The target was cold-shock protein: MSSRTGIVKWFNTEKGYGFISCDDGNDVFVHHSQIKEKGPEKDLQESQNVSFDVEEGPKGPMATNVQKM

The starting nanobody, numbered sequentially along its chain, was: EVQLVESGGGLVQAGGSLRLFCAASGFTFRYDVDAWLRQAPGKRREWVADIVNGEYTHYADSVKDRFTISRDNAKNTVSLQMNSLKPEDTAIYFCARFDLLTLPGGTIGVDDYQYWGQGTQVTVSS

Backbone model:
């Protein structure tokens, strides 16, 4: 899968997951474990610009290697 | 038509185990949450456990390390293994599901679940 950019649609910090609106118009699932930042910065906020890879997960595409831009 | 049907409830002695099953039909969600909730007599329905996108599990503190949620995608079933049962686990247990893509924000409350089973009674005697 190729590297993509997008904007965080929403992220639930308590449950550790959310969605990114990808530049191709699709929403892509993201889990906290895929956020490259560490410590308290390992979190995403609505409207944050991010870069990421897309991989196939069990229920559809999933974001990996997610970095804040 | 979307349907959820629970099974596996019953009467069990404290310290015992039960496994609940939830059979789902008519679902085509790509990104879903499968959940178990319970309602004890005289109490509000409370969240027990969920499995997000078929992979990521979360548990209420009161059941952590005793209950295990899992999903069998081939059978389209969700199960709840309940070990070390206590009288306070006595409740009607409901399975529920919703589509993550339709959630307006990131917060999931009891009112956000779109589909519910009819419930199965679990009674734990001392």

All structures and outcomes described here were predicted by a model, and none was tested experimentally.

## Design 1

L100Q, L101N and G105P altered CDR3. L100 had packed against target W10, Y17, F19 and F29, L101 against F19, and G105 had grazed W10. Modelled with the target, the variant was seemingly a weaker binder, so the starting nanobody remained the baseline. No reliable pose emerged. Polar amides may have suited this aromatic surface poorly, though the proline could also have contributed.

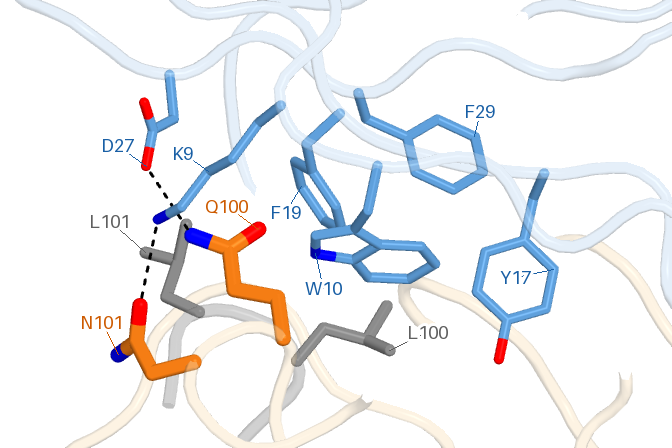
L100Q and L101N, with old side chains in gray and new in orange, beside target W10, Y17, F19 and F29 in blue. Here and below, any dashes link polar atoms that lie close in one sampled model; a bond that most other predictions lack is treated as absent in the text.

## Design 2

D32P in CDR1 and D50P in CDR2 replaced aspartates that formed salt bridges with target K59 and K15, respectively, while G105R added charge near target W10. With these edits, predicted binding weakened. The binder could not be placed confidently, perhaps because it lacked both acids or because the prolines distorted its backbone.

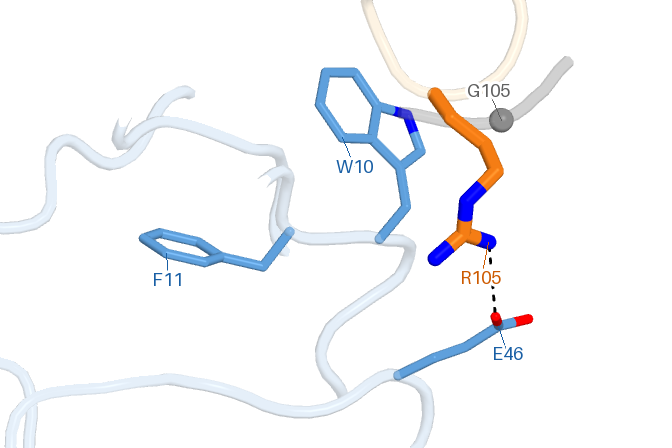
G105R beside target W10, F11 and E46.

## Design 3

I108L reshaped a CDR3 side chain that only brushed target Y17. Benchmarked against the baseline, the variant ranked about equally for predicted binding and was not kept. L108 made no consistent target contact, suggesting a peripheral position.

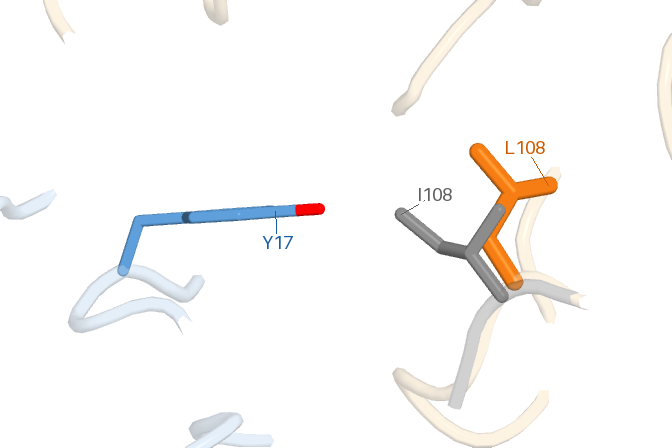
I108L with target Y17.

## Design 4

R30D in CDR1 came with N53Q and E55M in CDR2. R30 had rested on target G60, N53 on target F29 and K59, and E55 had skimmed target P58 and M62. The model suggested that the edits left affinity about where it was, and the baseline stood. D30 grazed target K59, Q53 kept both partners, M55 packed against target P58 and M62, and framework W47 met target K15. The added packing may have offset the loss at position 30.

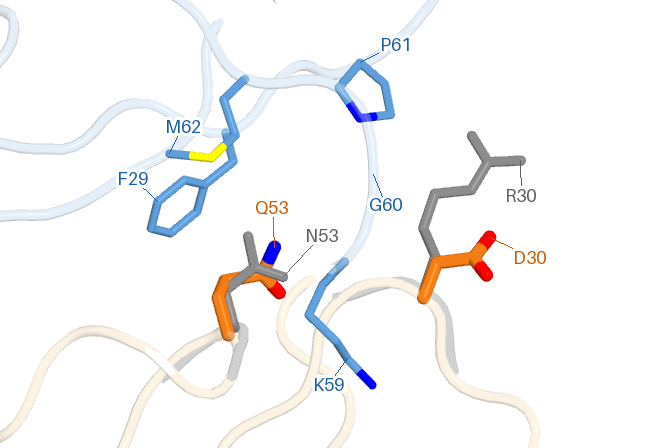
N53Q and R30D near target F29, K59 and G60.

## Design 5

Y56F removed a hydroxyl from a CDR2 ring lying against target F29, H31 and M62. In CDR3, G106A changed a residue whose backbone hydrogen-bonded to target N12, and I108V shortened one near target Y17. The edits appeared inconsequential for predicted binding and were dropped. F56 retained its contacts, suggesting a dispensable hydroxyl. A106 kept the hydrogen bond and added packing with target W10 and N12, while V108 had no steady partner.

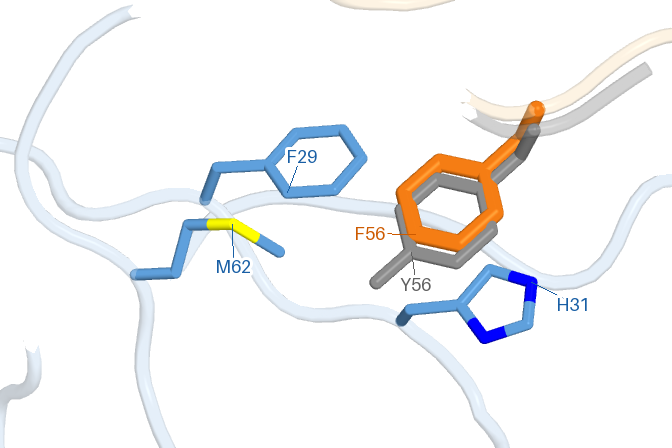
Y56F beside target F29, H31 and M62.

## Design 6

Y56F was combined with G105T and I108L. Y56 had contacted target F29, H31 and M62, while G105 and I108 had grazed target W10 and Y17, respectively. The model estimated that the trio boosted binding, and it became the baseline. F56 and T105 kept the old contacts, L108 had no consistent one, and binder W47 gained packing against target K15. That contact had brought no net gain in design 4, so the improvement lacked a clear explanation.

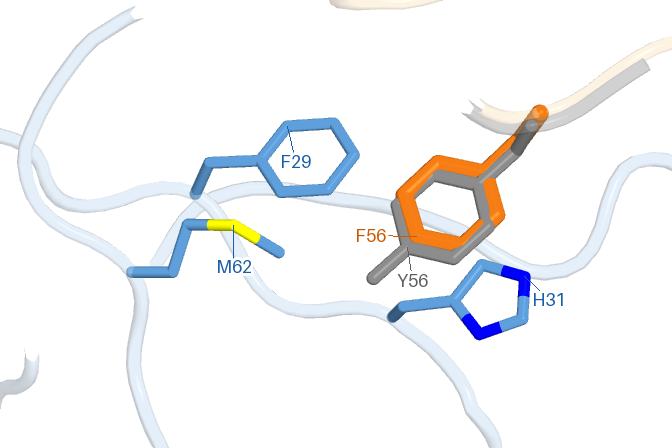
Y56F among target F29, H31 and M62.

## Design 7

R30Q, H58Q and L100Y spanned all three CDRs. R30 now lay against target P61, and L100 against target Y17 and F19. H58, in CDR2, packed against target K15 and Y17 and hydrogen-bonded to the K15 backbone. The modelled variant was seemingly a far weaker binder and was discarded. Without a dependable pose, the loss could not be traced to one edit.

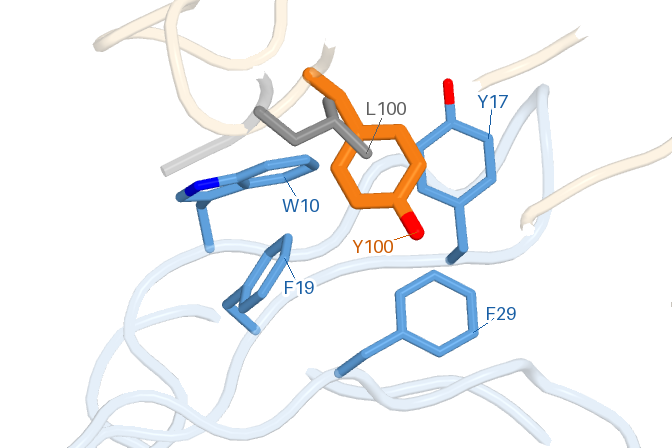
L100Y with target W10, Y17, F19 and F29.

## Design 8

L100F alone enlarged the leucine resting on target Y17 and F19. With this edit, predicted binding weakened sharply, so leucine stayed. No confident placement was found. Although aromatic rings often pack well together, this site probably favored leucine's smaller, branched shape.

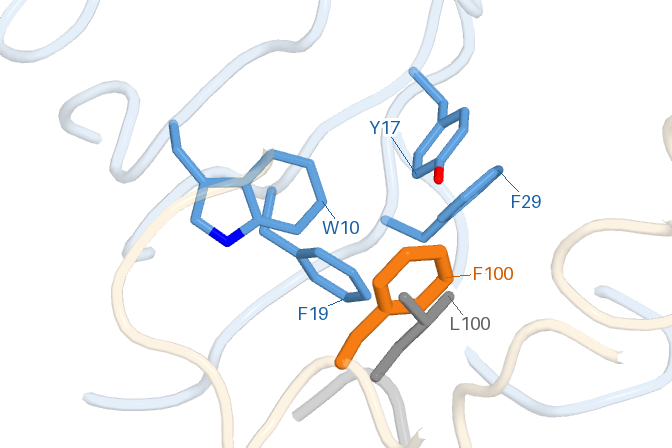
L100F beside target W10, Y17, F19 and F29.

## Design 9

D50W, F56M and G106W changed, respectively, the acid paired with target K15, the ring against target F29, H31 and M62, and the glycine bonded to target N12. Against the baseline, the variant ranked far lower for predicted binding. Its pose was uncertain, but a forfeited salt bridge and crowding by two tryptophans were plausible causes.

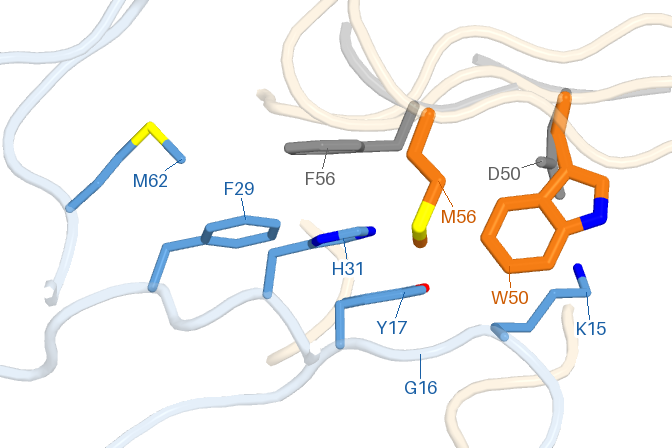
F56M and D50W, laid onto the earlier design's pose, with target K15, Y17, F29, H31 and M62.

## Design 10

H58Q alone replaced the histidine touching target K15 and Y17. The model suggested that it left affinity lower than before, so histidine was retained. Q58 still packed against K15 and bonded to its backbone, but lost Y17, and binder W47 lost K15. The histidine ring therefore seemed to supply packing that an amide could not.

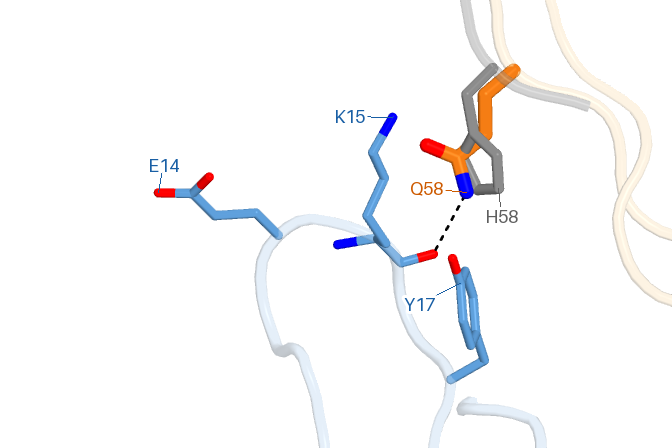
H58Q near target E14, K15 and Y17.

## Design 11

P104K replaced a CDR3 proline that scarcely reached target W10. The edit appeared beneficial to predicted binding and joined the baseline. K104 also only grazed W10, but L100 gained packing against it, and binder F29 formed a backbone hydrogen bond to target K59. The benefit was probably indirect, perhaps because the loop settled differently without proline's constraint.

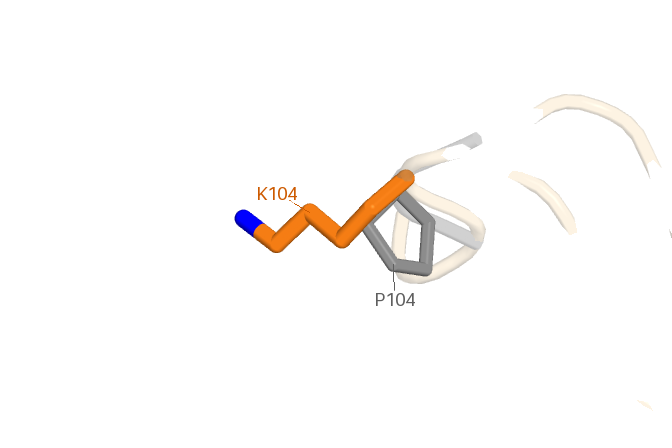
P104K, with no target residue close enough to be drawn.

## Design 12

D32S, L100W and T107I came together. D32 had paired with target K59, L100 had packed against target W10, Y17 and F19, and T107 in CDR3 had brushed target N12. The model estimated that the edits greatly diminished binding, and none was kept. No trustworthy pose resulted. Bulk at position 100 was again a suspect, as was the missing charge at 32.

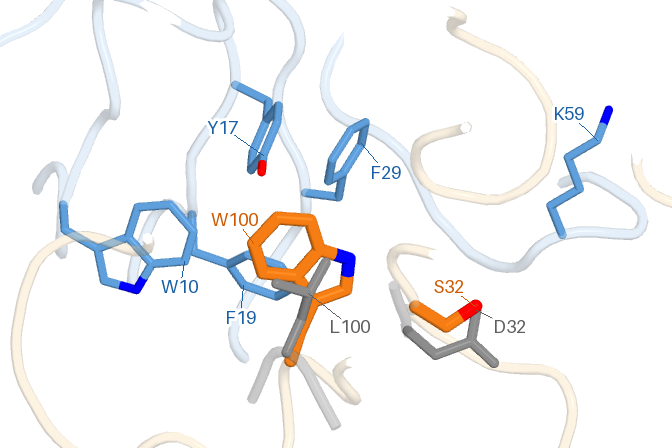
L100W and D32S with target W10, Y17, F19 and K59.

## Design 13

R30G and Y31W in CDR1 accompanied F56L. R30 had touched target P61, and F56 target F29, H31 and M62. Y31 had packed against target F19, F29 and P61, hydrogen-bonding to the P61 backbone. In the modelled complex, the variant seemed a much weaker binder than the baseline. W31 reached target K59 and M62 but lost P61, G30 only grazed K59, and L56 lost M62. Binder D32 and F29 also lost their bonds to target K59, suggesting that the combined size changes shifted CDR1.

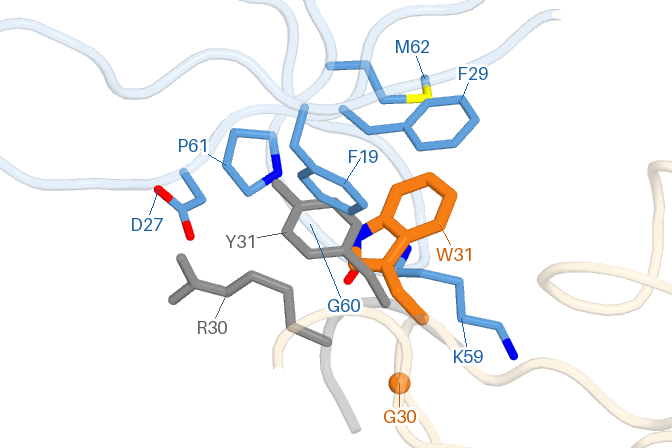
Y31W and R30G near target F19, F29, K59 and P61.

## Design 14

N53P put proline at a CDR2 position resting on target F29. With it, predicted binding held roughly steady, leaving the baseline unchanged. P53 kept that contact and L100 gained it, while binder V52 and F56 lost it. R30 reached target G60, but binder F29 lost its bond to target K59, and binder R97 brought a like charge near that lysine. These shifts may have cancelled out.

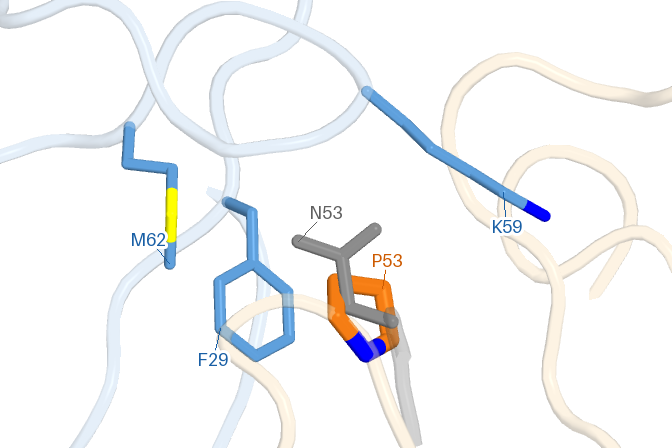
N53P beside target F29, K59 and M62.

## Design 15

N53P was joined by D32E and V33L in CDR1. N53 had contacted target F29, D32 had paired with target K59, and V33 had skimmed target Y17. The variant ranked higher than the baseline for predicted binding and replaced it. Each new residue kept its predecessor's contact. R30 gained target G60, V52 and F56 lost target F29, and F56 also lost target M62. Since N53P alone was neutral, the gain probably required one or both CDR1 edits, though the contacts did not reveal why.

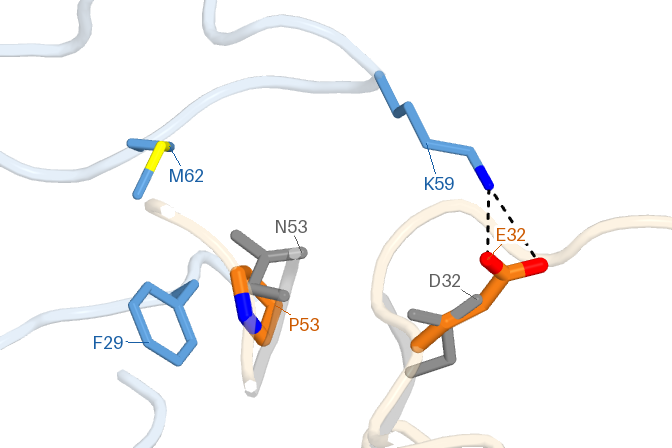
N53P and D32E with target F29, K59 and M62.

## Design 16

F29R and Y31L in CDR1 were combined with L101Y. Binder F29 had bonded through its backbone to target K59, Y31 had engaged target F19, F29 and P61, and L101 target F19 and D27. The model suggested that affinity fell far below the baseline's. Y101 and L31 gained hydrogen bonds to the backbones of target D27 and K59, respectively, but L31 lost target F29 and P61, and R29 had no steady partner. Framework R71 also approached target K59. Lost tyrosine contacts and charge repulsion may have outweighed the new bonds.

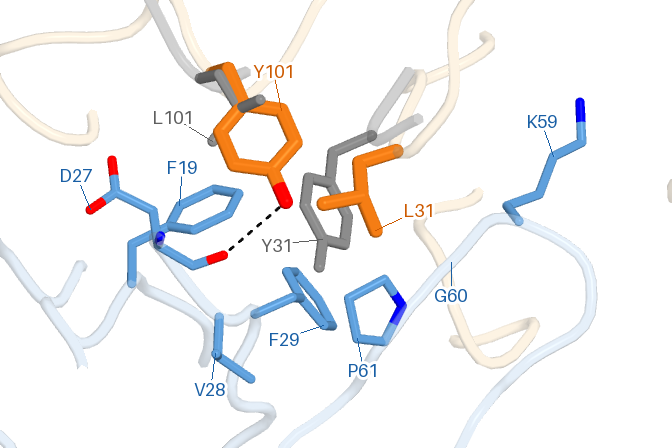
Y31L and L101Y near target F19, D27, F29, K59 and P61.

## Design 17

R30W, P53M and F56S were made together. R30 had lain against target G60 and P61, P53 against target F29, and F56 against target H31. The edits appeared detrimental to predicted binding and were dropped. W30 added packing with target K59 and a hydrogen bond to its backbone, M53 kept its partner, and S56 hydrogen-bonded to target H31. Losing the ring at 56, or binder R71 nearing the like-charged K59, may have cost more than these bonds returned.

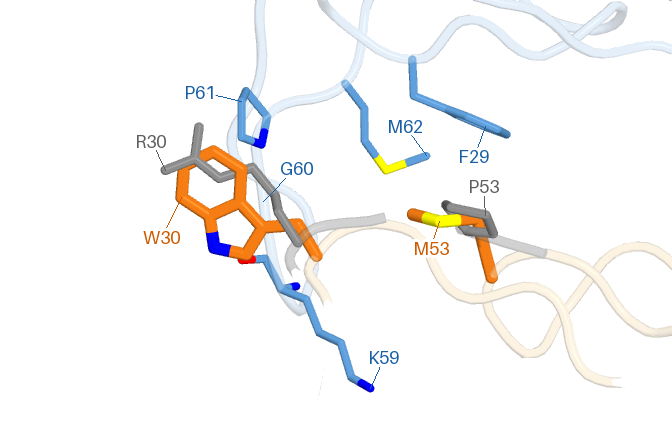
R30W and P53M beside target F29, K59, G60 and P61.

## What the predictions favored

The best overall was design 15, which carried D32E, V33L, N53P, Y56F, P104K, G105T and I108L. It ranked far above the start for predicted binding, with a moderately confident interface.

Its sequence was: EVQLVESGGGLVQAGGSLRLFCAASGFTFRYELDAWLRQAPGKRREWVADIVPGEFTHYADSVKDRFTISRDNAKNTVSLQMNSLKPEDTAIYFCARFDLLTLKTGTLGVDDYQYWGQGTQVTVSS

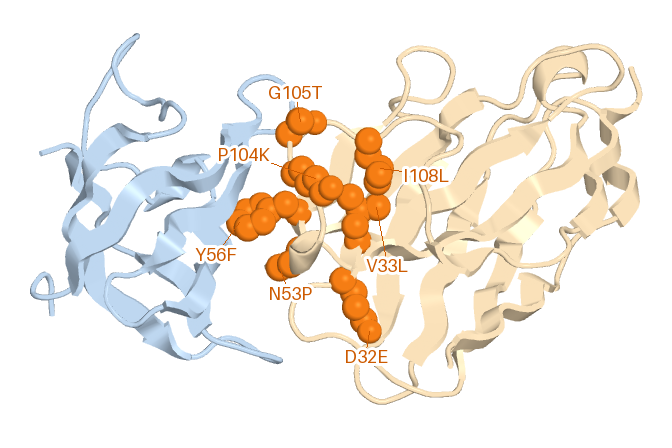
The final complex, with the target pale blue, the binder pale orange and side chains that differ from the start as orange spheres.

The predictions favored a binder that covered the target's aromatic surface with closely fitting side chains: leucine at 100 against target Y17 and F19, leucines at 101 and 103 against F19 and W10, and tyrosine at 31 spanning target F19, F29 and P61. Histidine at 58 supplied both packing and a hydrogen bond, and position 56 accepted tyrosine or phenylalanine. Acids at 32 and 50 paired with target K59 and K15, while the backbones of binder 29, 103 and 106 bonded to target K59, W10 and N12.

Predicted gains came from conservative or peripheral edits that preserved this core. The clearest things to avoid were an aromatic ring at 100 and glutamine at 58. Removing either acid, replacing Y31 or giving up the ring at 56 was also disfavored, although each was tried only alongside other edits.